Q: The target is a bacterial nucleotidyltransferase: MMAHSRAASKEEVLRILRESLPDLSRRYGVARCALYGSFSRGEPGPESDVDVLVELTRPLGLEFVDLVYDLEQRLGRRVEVITFDTLQSRLKHRRYREVAEDIERTLIDVKATAG

The starting minibinder is: PSLEEVVREMTDDPKLREKGLKLVRKIDRLLEENGIEPKSIVRKLIQFLFNPELEFYDKAIEQLEKSKDKHKAVYLEIIEDMKDFMKDVLAAMQ

Backbone model:
Amino acid sequence: MMAHSRAASKEEVLRILRESLPDLSRRYGVARCALYGSFSRGEPGPESDVDVLVELTRPLGLEFVDLVYDLEQRLGRRVEVITFDTLQSRLKHRRYREVAEDIERTLIDVKATAG
Amino acid sequence: PSLEEVVREMTDDPKLREKGLKLVRKIDRLLEENGIEPKSIVRKLIQFLFNPELEFYDKAIEQLEKSKDKHKAVYLEIIEDMKDFMKDVLAAMQ
Repeated sequence: MMAHSRAASKEEVLRILRESLPDLSRRYGVARCALYGSFSRGEPGPESDVDVLVELTRPLGLEFVDLVYDLEQRLGRRVEVITFDTLQSRLKHRRYREVAEDIERTLIDVKATAG
Repeated sequence: PSLEEVVREMTDDPKLREKGLKLVRKIDRLLEENGIEPKSIVRKLIQFLFNPELEFYDKAIEQLEKSKDKHKAVYLEIIEDMKDFMKDVLAAMQ
């Protein structure tokens, strides 16, 4: 299987995530997906990771790594994944709160944009 | 980031940080002694640390116990130790 083309823009990342979401839901129990970080702000650097939030219907254990690698294959870029539960936990801690608030302010919910 | 870098960022408590760094050194030793390539394994371990949800560890332990991987005992030891460390991190956050 060949690697997909490297996603280069916010719009391309969002398109791929939207197209992938039904399969990700079936395979990994992804109930909600959102983009955050530099891509969501339209400011990706040349080596920026794609930062993705997910809500999961079940704990994945080792399959969480499979989800990350699957997304990397689809997007052609390194991907970091955190859960919405993790985001909520970070909002409660002074160490992480400023960054977590920025994530919450700038995230783009993939399901919310279904037309 | 490296596993060491992630552990340093998880807590301000010097004693807990040192416990985490000892765990990183143990993980490195276990991988080396068993001829396990660190590159792919370390990234997987970092994903667990980014999401401090103990249920993920419990599920991973269950999956490993059913696995036929010849290194499953090594992976179980690592995941169990990481779970214990994460319990301490979560307790310190309260």

A: All structures and outcomes here are computed predictions, and none comes from an experiment.

Q: Round one makes F56W and M93N in the binder. Phe56, in helix 4, rests against the target's Leu56, Pro59 and Phe64, and Met93, in helix 5, against its His93. What happens?

A: The ranking holds about level, so the parent, the best design so far, stays. Both new residues keep the old contacts, and Trp56 also reaches the target's Thr83, to no evident benefit.

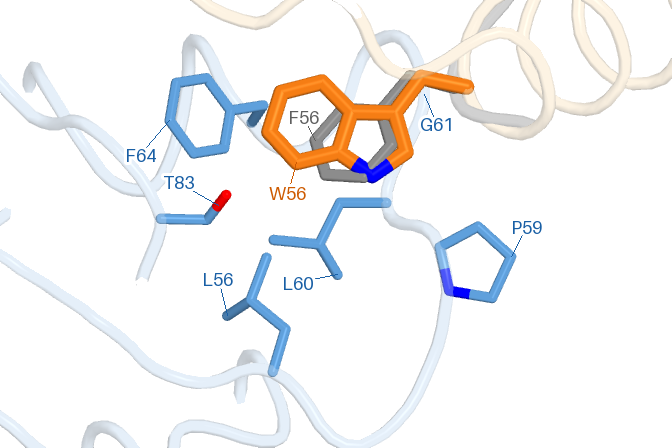
F56W near the target's Leu56, Pro59, Phe64 and Thr83, with the old side chain gray, the new one orange and target residues blue. Each close-up shows one of several predicted models, with close polar atoms joined by dashes; the text counts only contacts that most of the models share.

Q: Next come R43W and N51Y. Arg43, in helix 3, forms a salt bridge with the target's Glu72, lies against Arg78 and hydrogen-bonds to Val79's backbone. Asn51, in the following loop, touches the target's Phe64 and Ile82 and hydrogen-bonds to Val81, Thr83 and Thr86.

A: Again the rank hardly moves, and the parent stays. Trp43 only grazes the target's Arg78, and Tyr51 keeps just Phe64. The binder's Lys44 takes over the salt bridge, which may compensate, though the contacts don't explain why losing so much costs so little.

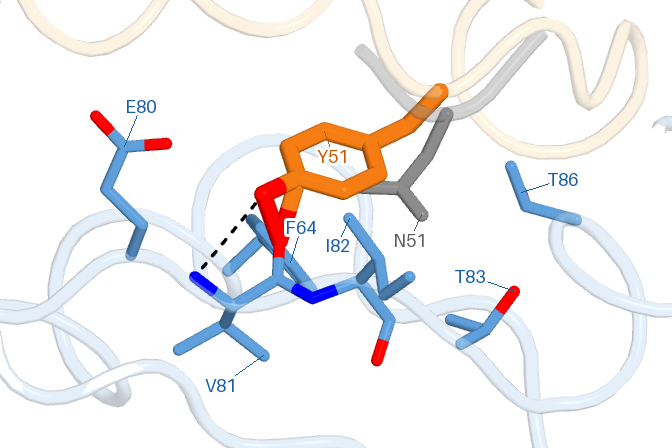
N51Y beside the target's Phe64, Val81, Ile82, Thr83 and Thr86.

Q: What about Q47L? Gln47, in helix 3, sits against the target's Phe64, Val65 and Val68.

A: It ranks better and becomes the parent. Leu47 touches only the two valines, but a hydrocarbon probably suits this greasy helical surface better than a polar amide.

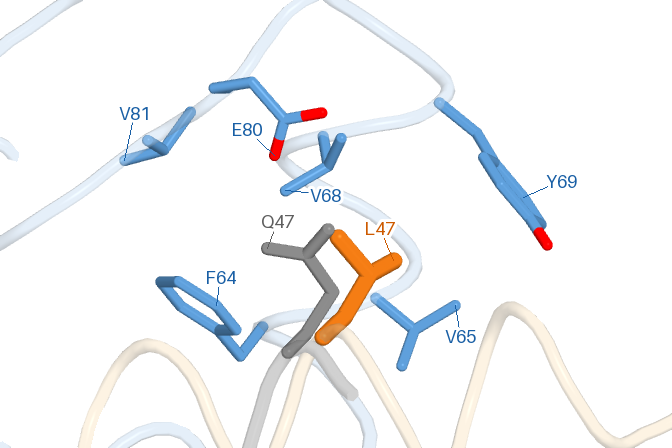
Q47L facing the target's Phe64, Val65 and Val68.

Q: And N51P with A60S? Asn51 makes those loop hydrogen bonds, and Ala60, in helix 4, lies against the target's Gly61 and Leu62.

A: The predicted loss is large, and both are dropped. The pose shifts, Pro51 just brushes the target's Thr86, Ser60 keeps only Leu62, and the binder's Arg43 loses its salt bridge. Proline may distort the loop, or serine may sit poorly in a close, nonpolar contact.

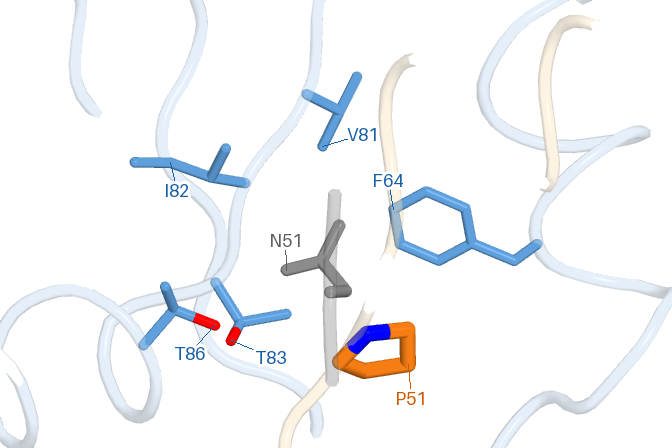
N51P near the target's Val81, Thr83 and Thr86.

Q: How do R43Y and K44Y fare? Arg43 pairs with the target's Glu72, and neighboring Lys44 leans on the target's Val65 and Tyr69.

A: They rank far worse and are discarded. Tyr43 makes only glancing contacts, and Tyr44 keeps just Val65. Neither position now offers Glu72 a positive charge, a plausible cause.

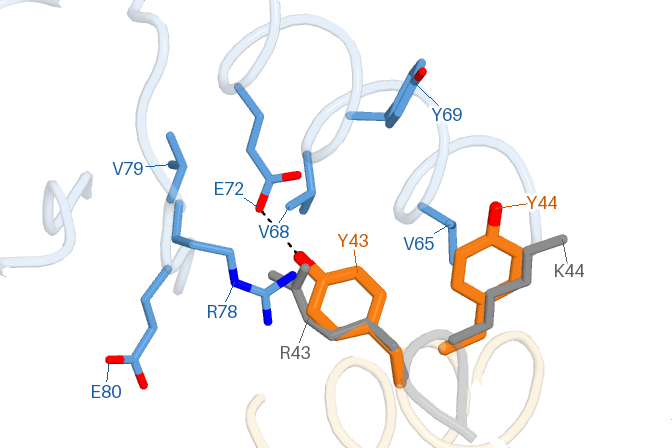
R43Y and K44Y opposite the target's Val65, Tyr69, Glu72 and Arg78.

Q: This round pairs L47R with F56Y. Leu47 covers the target's Val65 and Val68, and Phe56 its Leu56, Pro59 and Phe64.

A: A large predicted loss leaves the parent in place. Arg47 abandons the valines and scarcely reaches the target's Val79, while Tyr56 keeps its contacts and adds Leu60. A charge on the hydrophobic patch is the likelier culprit, though it isn't tested alone.

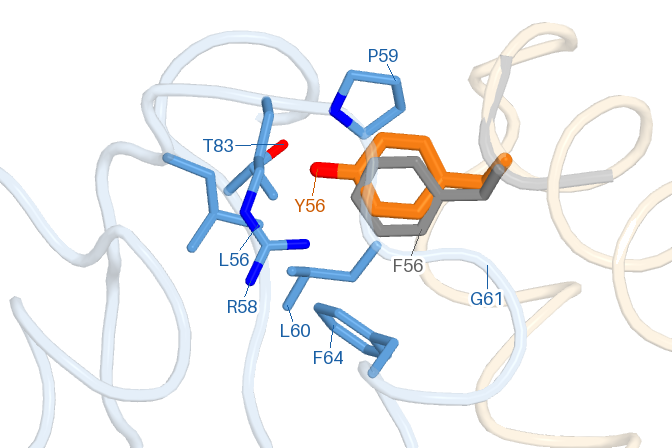
F56Y among the target's Leu56, Pro59, Leu60 and Phe64.

Q: What does F56W do by itself, with Phe56 still on those three target residues?

A: It makes no real difference to the rank and isn't kept. Trp56 again adds the target's Thr83, but the binder's Asn51 and Glu53 each lose some packing, perhaps offsetting the addition.

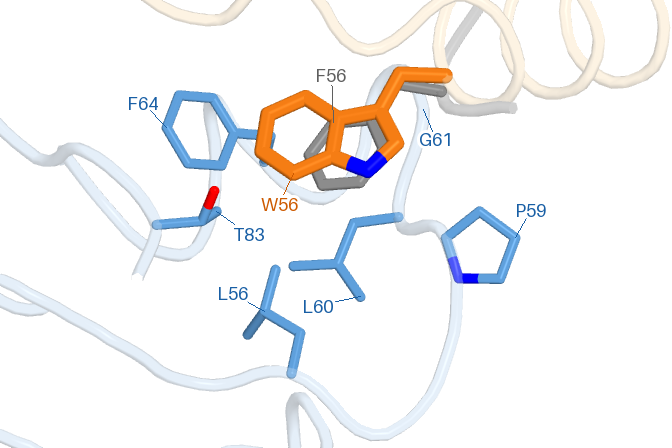
F56W beside the target's Pro59, Phe64 and Thr83.

Q: Now take L47I and F56L, replacing the leucine on the target's two valines and the ring on its Leu56, Pro59 and Phe64.

A: This is a predicted gain, and both carry forward. Ile47 adds the target's Phe64 to the valines, the binder's Leu56 settles on Gly61 and Phe64, and its Glu53 gains hydrogen bonds to the target's Thr86. The two aliphatic side chains may fit around Phe64 better, but the credit can't be divided.

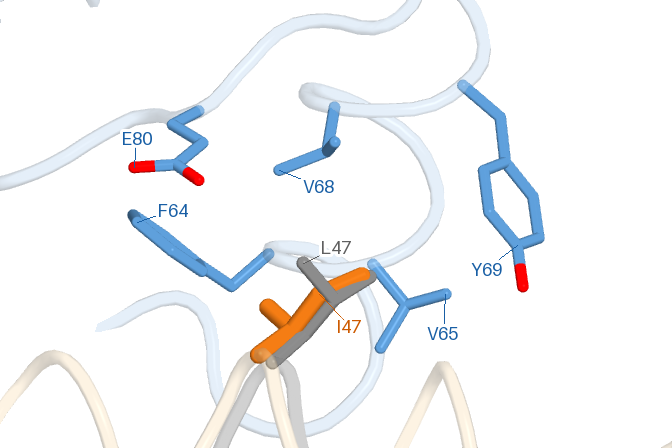
L47I against the target's Phe64, Val65 and Val68.

Q: What about R43Y alone? Arg43 still contacts the target's Glu72, Arg78 and Val79.

A: It ranks worse, so arginine stays. Tyr43 lies against the target's Tyr69 and Arg78 and hydrogen-bonds to Glu72 and Val79's backbone. A neutral bond probably falls short of the salt bridge, which Lys44 doesn't pick up as it does in round two.

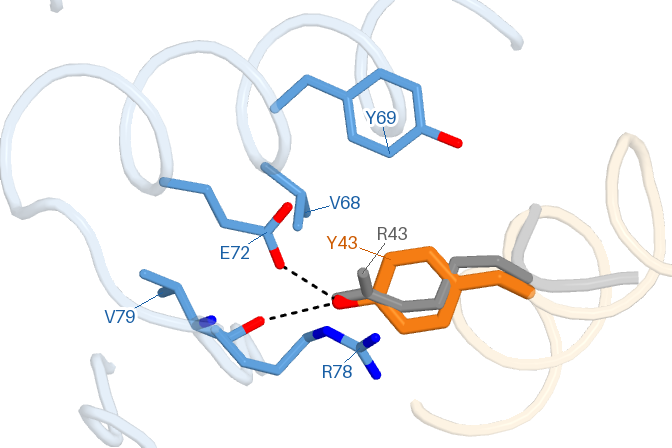
R43Y near the target's Tyr69, Glu72, Arg78 and Val79.

Q: And L90A, in helix 5, where Leu90 has no lasting contact with the target?

A: The prediction is essentially unchanged, as is the parent. Ala90 makes no lasting contact either, so the position seems to matter little to the interface.

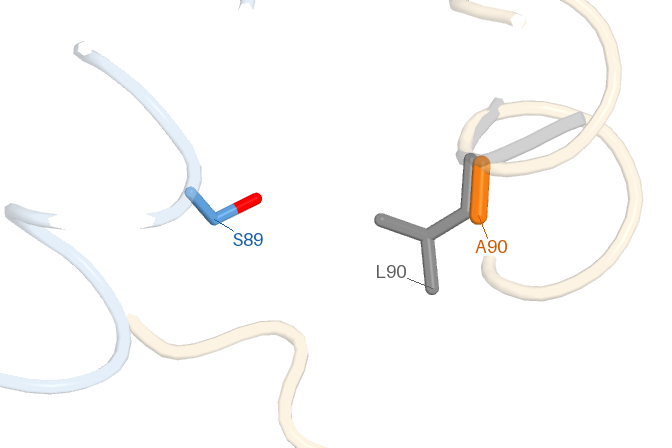
L90A with the target's Ser89.

Q: Next are F48W and E53S. Phe48, in helix 3, touches the target's Gly61, Leu62 and Val65. Glu53, in the loop, hydrogen-bonds to the target's Thr83 and Thr86, near the like-charged Asp85.

A: The pair ranks far worse and is set aside. Trp48 keeps the same partners, while Ser53 has no steady contact. Serine is probably too short to reach the threonines, although tryptophan's bulk could also hurt.

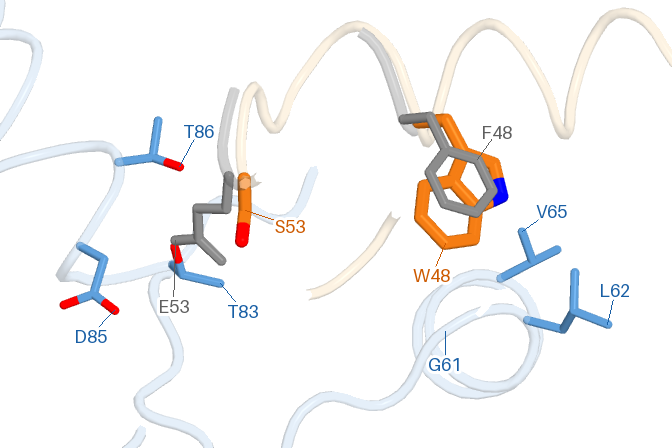
F48W and E53S near the target's Gly61, Leu62, Val65, Thr83 and Thr86.

Q: What of R43L and E53D, where Arg43 holds the target's Glu72 and Glu53 its two threonines?

A: The parent survives another large predicted loss. Leu43 only skims the target's Arg78, and Asp53 loses hold of the target despite keeping its charge. Reach may matter at 53, but the missing salt bridge confounds that reading.

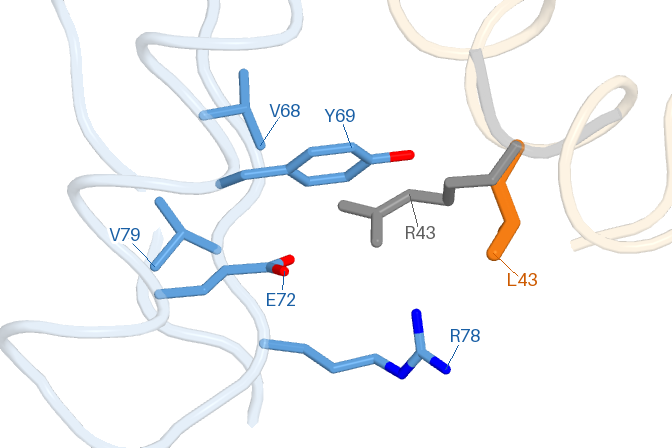
R43L opposite the target's Glu72, Arg78 and Val79.

Q: How about F48I and E53R? Phe48 spans the target's Gly61, Leu62 and Val65, and Glu53 bonds to Thr83 and Thr86 beside Asp85.

A: They rank worse and aren't kept. Ile48 retains only Val65. Arg53 forms a salt bridge with the target's Asp85 but gives up the threonines, possibly a poor trade.

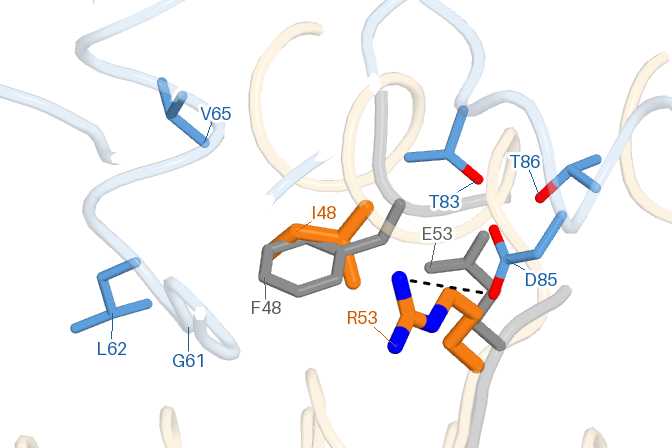
F48I and E53R near the target's Val65, Thr83, Asp85 and Thr86.

Q: Then come F48L, at that same site, and P52D, in the loop, where Pro52 rests on the target's Thr86.

A: Together they bring a predicted gain and form the new parent. Leu48 touches only the target's Val65. Asp52 stays against Thr86, adds a backbone hydrogen bond to it and forms a salt bridge with the target's Arg90, while the binder's Glu53 releases Thr86. The new charge pair is an appealing explanation, but neither mutation is isolated.

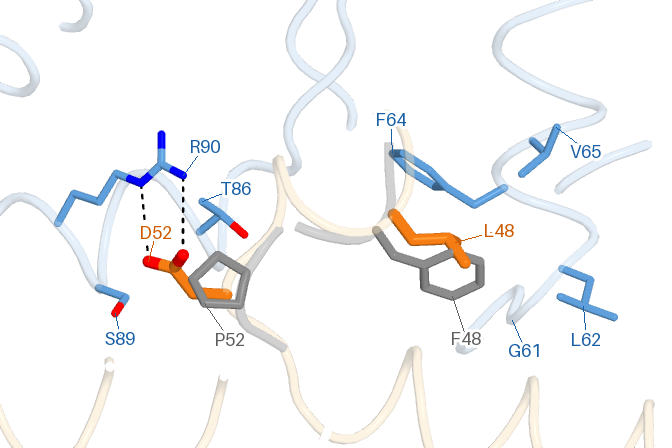
F48L and P52D with the target's Val65, Thr86 and Arg90.

Q: What happens with E53Y and M93Y? Glu53 now hydrogen-bonds to the target's Thr83 and touches Asp85, and Met93 contacts the target's His93 and Tyr96.

A: The design ranks far worse, so the parent stands. Tyr53 ends up against the target's Arg78, Tyr93 has no stable partner, and the binder's Asp52 loses its salt bridge. The bulky rings may disturb both regions.

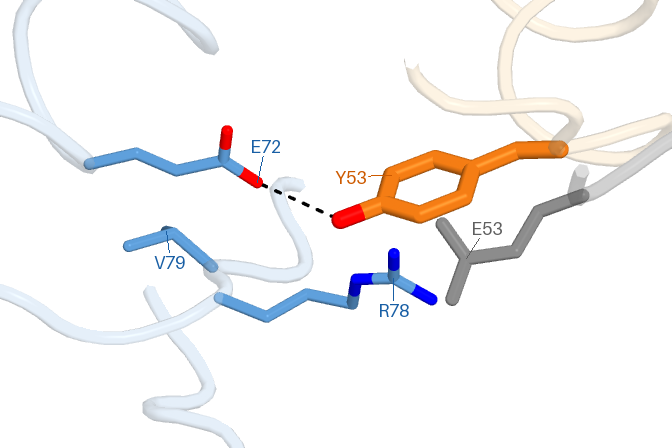
E53Y, with the old binder laid onto the new pose, near the target's Glu72, Arg78 and Val79.

Q: And I47L with E53K? Ile47 covers the target's Phe64, Val65, Val68 and Tyr69, and Glu53 bonds to its Thr83.

A: The result is a large predicted loss, and neither is kept. Leu47 holds only Val68, Lys53 touches Asp85 without forming a salt bridge, and the binder's Asp52 again parts from Arg90. Leucine serves well in round three, so lysine is the stronger suspect, though both may contribute.

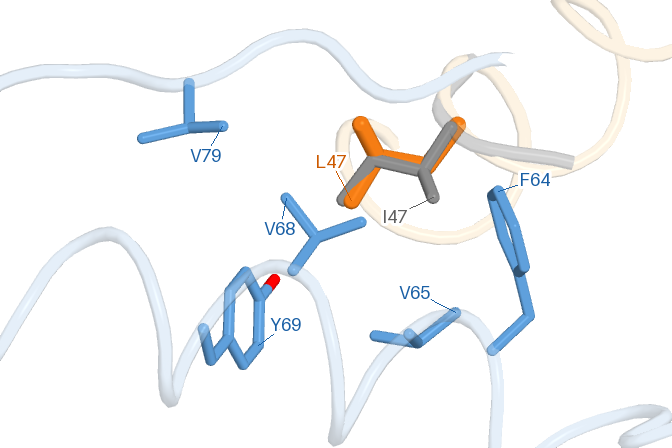
I47L facing the target's Phe64, Val65, Val68 and Tyr69.

Q: Which design is best overall?

A: The parent from round fourteen, carrying Q47I, F48L, P52D and F56L, ranks far better than the start and has a confidently predicted interface: PSLEEVVREMTDDPKLREKGLKLVRKIDRLLEENGIEPKSIVRKLIILLFNDELELYDKAIEQLEKSKDKHKAVYLEIIEDMKDFMKDVLAAMQ

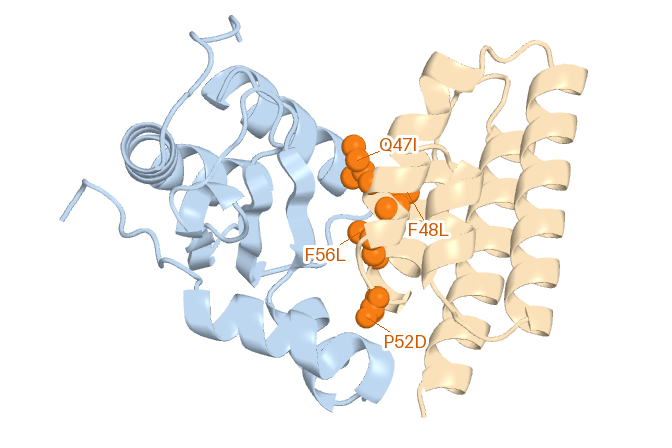
The whole final complex, with the target pale blue, the binder pale orange and the side chains that differ from the start as orange spheres.

Q: What does this target want from a binder?

A: The predictions favor aliphatic side chains on the target's hydrophobic patch around Phe64, Val65 and Val68: isoleucine at binder position 47 and leucine at 48 and 56. Only the move from polar to hydrophobic at 47 is shown to help by itself, and bigger rings at 48 or 56 bring no gain.

Around that patch they favor polar partners: Arg43 for the target's Glu72, Asp52 for its Arg90 and Glu53 for its Thr83. Every design that replaces Glu53 ranks worse, even with a positive charge facing Asp85, though each carries a second mutation. The binder's Asn51 hydrogen-bonds to the target's strand, but may be replaceable.

The changes to avoid are leaving Glu72 without a positive partner and, on the evidence of paired mutations, putting a charge at 47 or combining proline at 51 with serine at 60.